# Reshaping a nanobody against HypA, swap by swap

An exposed β-strand poses a particular chemical problem. Its backbone offers hydrogen bonds, but water already satisfies them, and a binder has to replace that water while fitting its own side chains among those nearby. At this site on the hydrogenase maturation factor HypA, from a Candidatus Melainabacteria bacterium, a strand lies beside a helix, and greasy and charged side chains sit close together.

The target sequence: MHEATIAQSILNIVTDRLKSVGVAACALSVEIVLGEFRNVDPESLSFAFDSMKDFCPATSNCRLDINVINASALCSENAHNYRPVAELAYRCPACDGGIAKMVHGEELDVVNLIIEVADEEKKHARIAG

The starting nanobody: QVQLQESGGGLVQAGGSLRLSCAASGSVDSLDEMGWYRQAPGKEREQVAGIRSDGSTDYADSVKGRFTISRDNDTVYLQMNSLKPEDTAVYYCAAEVILYTRIPIRIIYWGQGTQVTVSS

In silico complex, binder last:
Amino acid sequence: MHEATIAQSILNIVTDRLKSVGVAACALSVEIVLGEFRNVDPESLSFAFDSMKDFCPATSNCRLDINVINASALCSENAHNYRPVAELAYRCPACDGGIAKMVHGEELDVVNLIIEVADEEKKHARIAG
Amino acid sequence: QVQLQESGGGLVQAGGSLRLSCAASGSVDSLDEMGWYRQAPGKEREQVAGIRSDGSTDYADSVKGRFTISRDNDTVYLQMNSLKPEDTAVYYCAAEVILYTRIPIRIIYWGQGTQVTVSS
């Protein structure tokens, strides 16, 4: 899976939510939560998003905010909650157990959207009225 | 749908004062925050002052001590004292609504803007 496909999916969510608001609006920013184990490079995702957002005028000025979060897992021996890291072969530092369950680290979710009503439409509406 | 009506801008000498006002109408029950932004030519729009529904306020460092934001129901005011030429900008009223859906949506409504020009 590559970052351009993910960027398009984020833009689709944004445009769908703009339509559901029912006014002529533009997205200012969209925030995602990205787990560190999701195999997505934040810089590449941002680049793809910035390259693709101009296809729709309502998203052309939208900023993508990526909140990368640490992985956490429950260990197989004692269910300790720990951050699996390569330096410890992804094992629990307290008991040397492996991963029984990932709690965090695989997220790829849109969690916040900020939109605005375009200034020029409000100016024209006030002048016309 | 929220409509904003701004007034109070104009031309003033350095050291002078202006008072901006902005009345919100329409679907105002959901308003969370109101405030003022400004945009000088060739620059990005910046927040000047904000006031939340609980009465708490924020100010840009460049205006602290000179500008005062206040709110009376759905009308917000910006008292601007000791004006400087660098305060010259279009000032925009803003009102923010939060829709609590599966993905929270913050909607920012903008006024048409009012020109403030501070001459030397």

Every structure and outcome here was computed, and none has been checked by experiment. Residues are numbered sequentially along each chain, without an antibody numbering scheme.

In the starting model, the nanobody's CDR3 loop ran along the target strand. Binder residues Pro104, Arg106 and Ile108 made backbone hydrogen bonds to HypA's Leu113, Ile115 and Val117, while the binder's Ile105 and Ile107 reached Arg17 and Val21 on the target helix. This design was the first running best, and a script chose the swaps.

## Ile103→Glu

Computed binding went down sharply with Ile103→Glu in CDR3. The isoleucine had rested against HypA's Val110, Val111 and Asn112, whereas the mutant could not be placed on the target with confidence. Burying a carboxylate beside valines is plausibly costly, though there were no reliable new contacts to confirm that explanation.

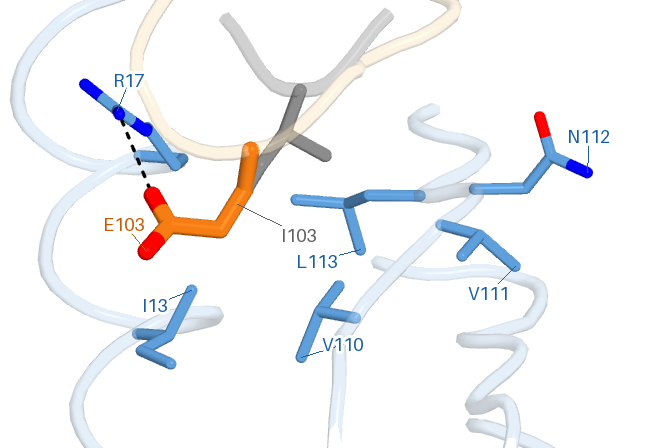
Ile103→Glu, with the old side chain in gray, the new one in orange, and target residues including Val110, Val111 and Asn112 in blue. In every panel, a dashed line is a polar contact in that particular model; a bond that most other predictions lack is treated as absent in the text.

## Ile108→Ala

Further along CDR3, Ile108→Ala sent computed binding far below that of the start. Ile108 had paired its backbone with the target's Ile115 and Val117 and leaned on Glu116. The mutant had no dependable binding geometry. Alanine can make the same backbone bonds, so the loss suggests that the side chain mattered, through its bulk, its preference for strands, or both.

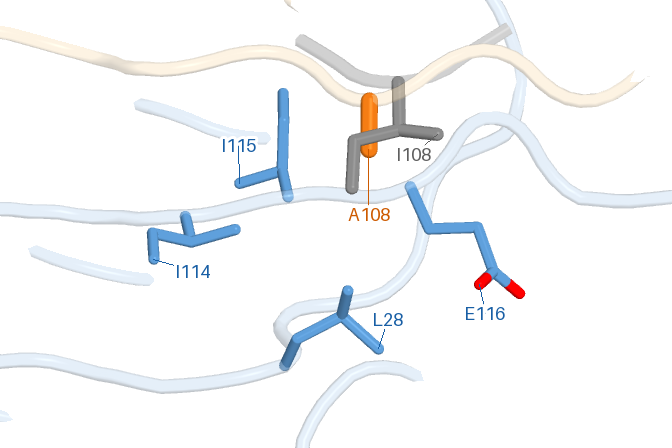
Ile108→Ala beside the target's Leu28, Ile114, Ile115 and Glu116.

## Ile108→Gly

The Ile108→Gly mutant also produced a large fall in computed binding, leaving the start as the running best. No trustworthy arrangement replaced the pairing with HypA's Ile115 and Val117. Glycine removes the side chain and loosens the backbone, so the result fits the same inference: a substantial, strand-favoring residue may hold this segment in place.

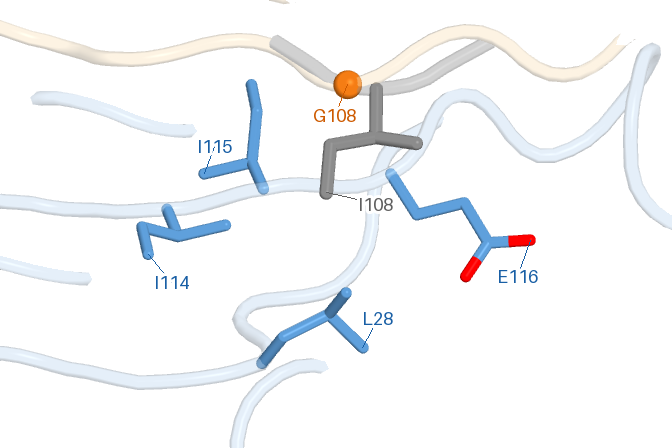
Ile108→Gly, shown with HypA's Leu28, Ile114, Ile115 and Glu116.

## Pro104→Ile

With Pro104→Ile in CDR3, computed binding went up, and the mutant became the running best. Proline had made a backbone hydrogen bond with the target's Leu113. Isoleucine kept it and also bonded to the backbone of the target's Val111.

Proline's ring closes onto its own backbone nitrogen, leaving no amide hydrogen to donate. Isoleucine restores that donor and readily adopts an extended shape, which probably let the strand pairing run further.

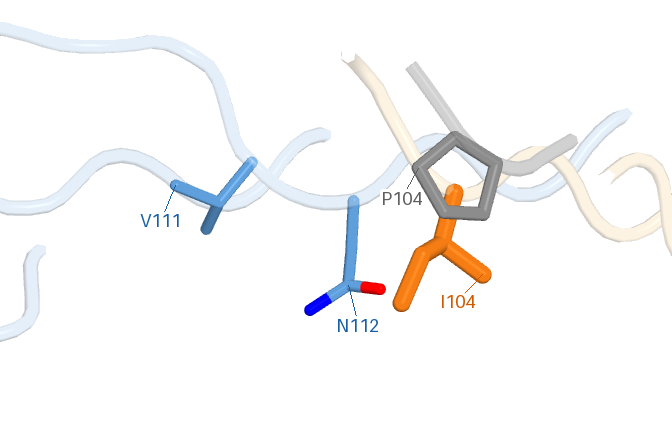
Pro104→Ile next to the target's Val111 and Asn112.

## Arg106→Tyr + Ile107→Leu

The CDR3 pair Arg106→Tyr + Ile107→Leu brought computed binding down and was not kept. Arg106 had bonded to the backbone of HypA's Leu113 and Ile115 and lain against Ile114, while Ile107 had met its Val21 and Ile115.

The mutant docked differently. Tyr106 sat against the target's Arg17, Leu113 and Ile115, retaining only the backbone bond to Leu113, and Leu107 merely grazed its Val111 and Asn112. The strand seems to have slipped out of alignment, though either swap could have been responsible.

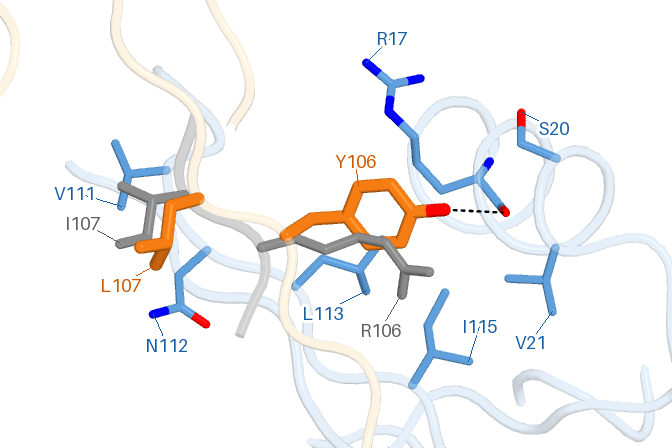
Arg106→Tyr + Ile107→Leu, with the old binder laid onto the new pose, near HypA's Arg17, Val21, Val111, Asn112, Leu113 and Ile115.

## Leu31→Ile + Tyr100→Arg

Combining Leu31→Ile in CDR1 with Tyr100→Arg in CDR3 raised computed binding, and both swaps joined Ile104 in the running best. Neither position touched HypA consistently, before or after. Elsewhere, the binder's Ile107 lost its contact with the target's Ile115.

These contacts do not explain the gain. An indirect effect on loop shape is possible, and neither swap can be credited alone.

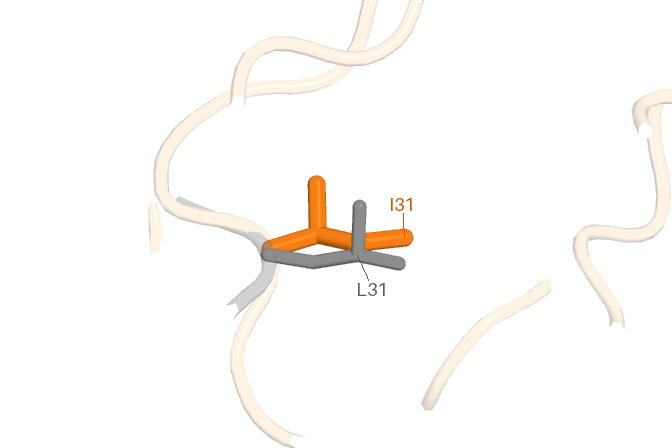
Leu31→Ile, with no target residue near enough to draw.

## Ile103→Glu on the updated background

When Ile103→Glu was applied to this running best, computed binding went down. Isoleucine had contacted HypA's Val110 and Asn112, whereas glutamate touched Val111 and formed a salt bridge with the target's Arg17. The charge pairing apparently did not repay the cost of stripping water from an acid and giving up a hydrophobic side chain.

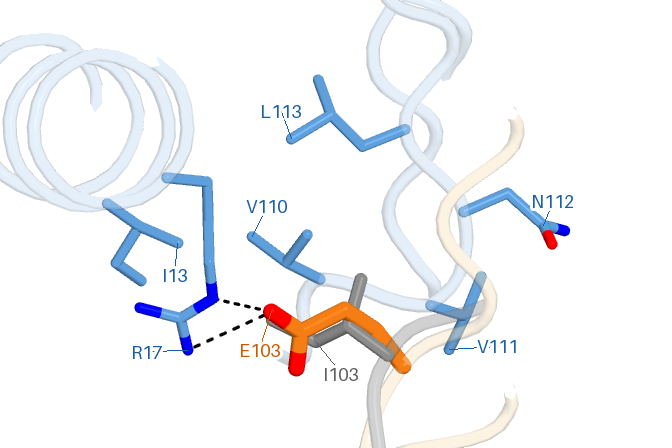
Ile103→Glu among the target's Arg17, Val110, Val111 and Asn112.

## Arg102→Thr + Arg106→Lys

Arg102→Thr + Arg106→Lys, both in CDR3, left computed binding about level, so the running best stood. Arg102 had been close to the like charge of HypA's Arg17, and threonine only brushed that residue and Val110. Lys106 preserved arginine's backbone bonds to the target's Leu113 and Ile115, along with its contact with Ile114. Unless the two effects cancelled, the charge repulsion was probably minor and lysine an adequate substitute.

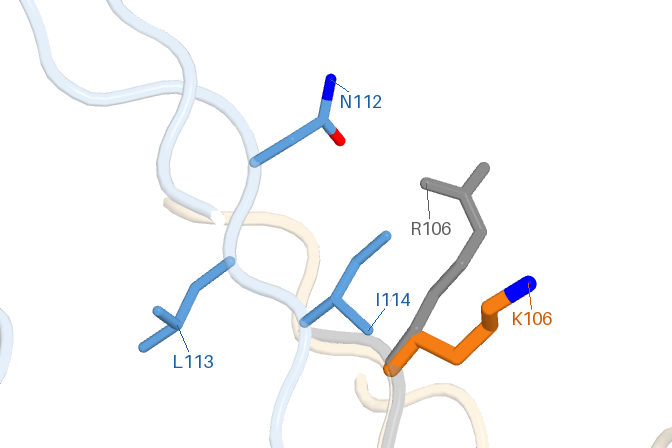
Arg106→Lys alongside HypA's Asn112, Leu113 and Ile114.

## Val28→Thr

In CDR1, Val28→Thr made little difference to computed binding and was not carried forward. Neither of these similarly shaped residues had a lasting contact with HypA. The binder's Ile107 regained its contact with the target's Ile115, which suggests that this particular contact was not decisive.

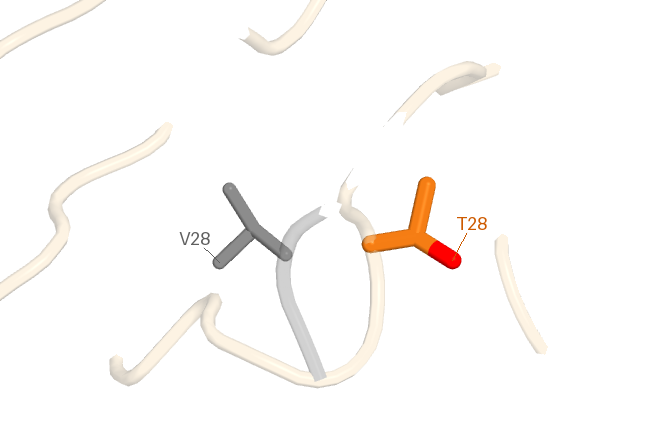
Val28→Thr, too far from the target for any of its residues to appear.

## Asp54→Gly + Ile103→Glu

With Asp54→Gly + Ile103→Glu, computed binding fell below the running best. Position 54, in CDR2, made no consistent contact in either form. Glu103 bridged to HypA's Arg17 and rested on Val110 and Val111, losing isoleucine's contact with Asn112. Glutamate is the likelier cause, since it had lowered computed binding by itself on this background.

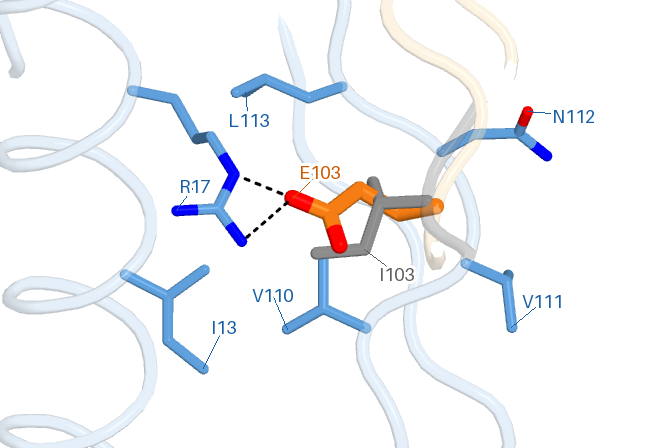
Ile103→Glu with the target's Ile13, Arg17, Val110 and Val111.

## Asp29→Ser + Ile103→Glu

Asp29→Ser + Ile103→Glu pushed computed binding down as well. The CDR1 swap removed a negative charge at a position that never steadily met HypA. Glu103 again traded the target's Asn112 for Val111 and a salt bridge to Arg17, while still touching Val110. Removing an acid elsewhere evidently did not compensate for adding one here.

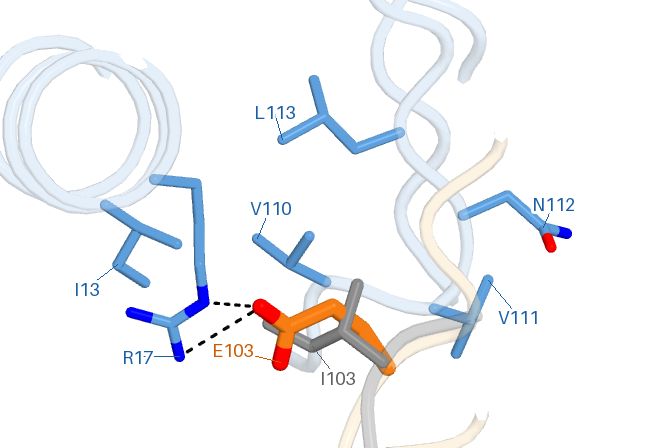
Ile103→Glu near HypA's Arg17 and the strand from Val110 to Leu113.

## Ile105→Phe + Tyr109→Ile

The CDR3 mutant Ile105→Phe + Tyr109→Ile showed a steep drop in computed binding. Ile105 had nestled against HypA's Arg17 and Ile115, and Tyr109 against its Val117. Afterwards, no reliable complex emerged. Phenylalanine may have been too bulky between helix and strand, or isoleucine too small to replace tyrosine's ring, but the two effects could not be separated.

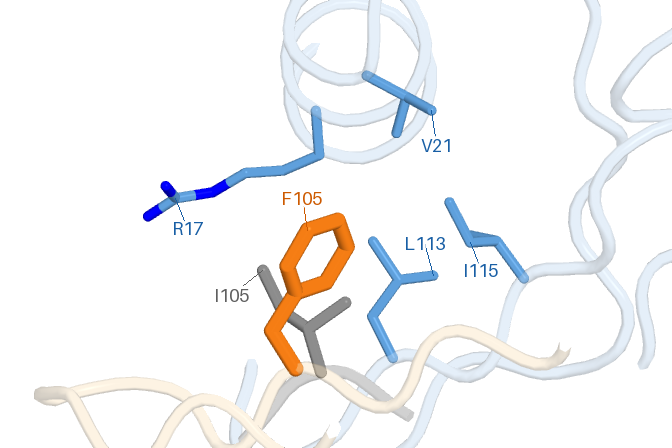
Ile105→Phe beside the target's Arg17, Val21, Leu113 and Ile115.

## Arg102→Lys

After Arg102→Lys, computed binding held roughly steady, and the running best was unchanged. Arginine had sat near HypA's Arg17, while lysine made no persistent contact. The binder's Trp110 gained a contact with the target's Ala118, and the binder's Gln1 lost a hydrogen bond to the backbone of HypA's Val21. As with threonine, relieving the like-charge encounter brought no evident benefit.

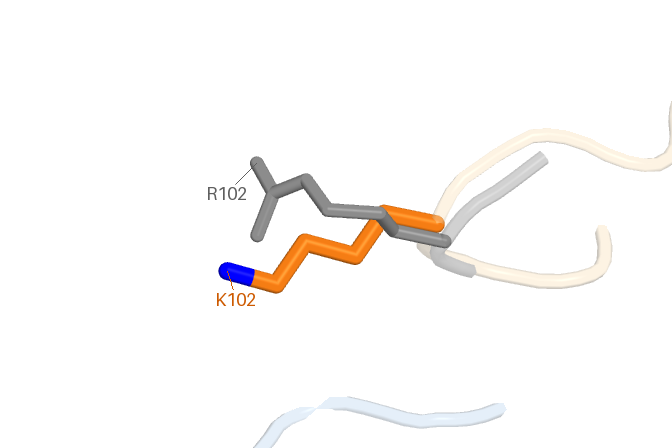
Arg102→Lys, with no HypA residue close enough to be shown.

## Ile103→Asp + Arg106→Lys

Ile103→Asp + Arg106→Lys drove computed binding far down. Aspartate replaced isoleucine's contacts at HypA's Val110 and Asn112 with one at Val111 and a salt bridge to Arg17. Lys106 kept arginine's contacts, and the binder's Ile105 and Ile108 gained contacts with the target's Leu113 and Ile114, respectively. Because lysine had appeared tolerable earlier, suspicion falls on aspartate, which is short, charged and poorly suited to strands.

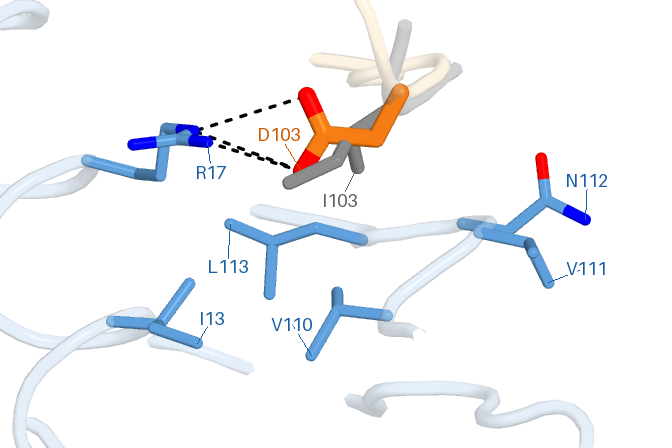
Ile103→Asp among HypA's Arg17, Val110, Val111 and Asn112.

## Asp32→Thr + Ile103→Asp

For Asp32→Thr + Ile103→Asp, computed binding went down by a wide margin. Position 32 in CDR1 had no regular contact before or after. Asp103 again paired with the target's Arg17 and touched Val111 in place of Val110 and Asn112. Two large losses sharing this swap point toward aspartate, although it was never tested alone.

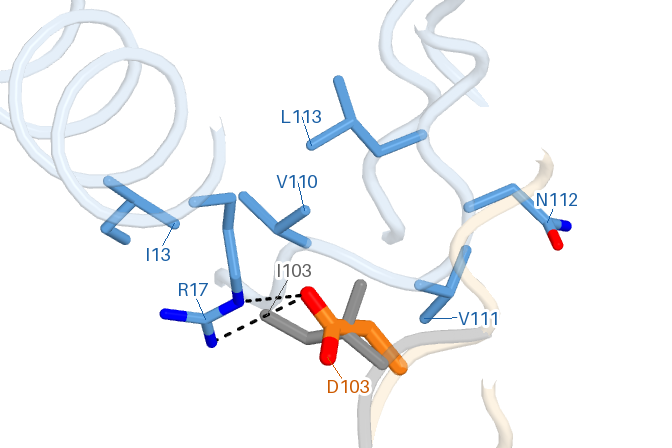
Ile103→Asp with the target's Ile13, Arg17 and Val110 through Leu113.

## The resulting nanobody

The best design overall carried Leu31→Ile + Tyr100→Arg + Pro104→Ile. Its computed binding was far above that of the start, and its interface was predicted with moderate confidence.

The final sequence: QVQLQESGGGLVQAGGSLRLSCAASGSVDSIDEMGWYRQAPGKEREQVAGIRSDGSTDYADSVKGRFTISRDNDTVYLQMNSLKPEDTAVYYCAAEVILRTRIIIRIIYWGQGTQVTVSS

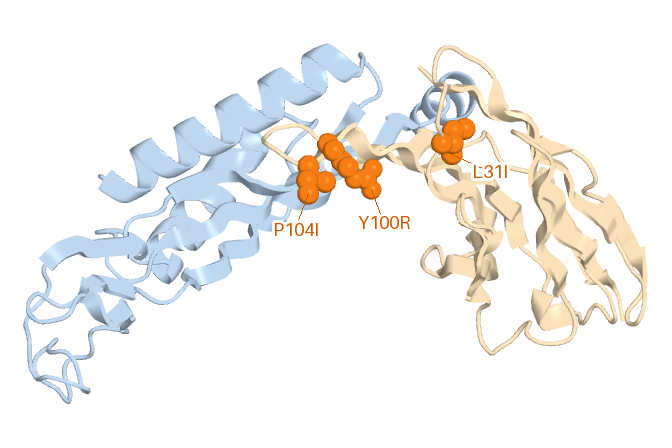
The final complex, with HypA in pale blue, the nanobody in pale orange, and the changed side chains Ile31, Arg100 and Ile104 as orange spheres.

## What HypA wants from a binder

The predictions favor a CDR3 that behaves as an extra β-strand. Binder positions 104, 106 and 108, followed by framework Trp110, pair with the backbone of HypA's Val111, Leu113, Ile115 and Val117. Position 104 does better with isoleucine and its free backbone amide than with proline. Position 106 appears to accept arginine or lysine, and 108 favors isoleucine over small residues.

Around that pairing, the models favor keeping hydrophobic side chains: Ile103 against the target's Val110, Ile105 against its Arg17 and Ile115, Ile107 against its Val21, and Tyr109 against its Val117. The evidence for the last three comes only from paired swaps. Binder residues Ile31 and Arg100 are favored together, for reasons the contacts do not reveal.

The predictions argue against shrinking position 108 and against the paired swaps tried at 106 and 107 or at 105 and 109. Most consistently, they disfavor an acid at 103, even when it forms a salt bridge with HypA's Arg17.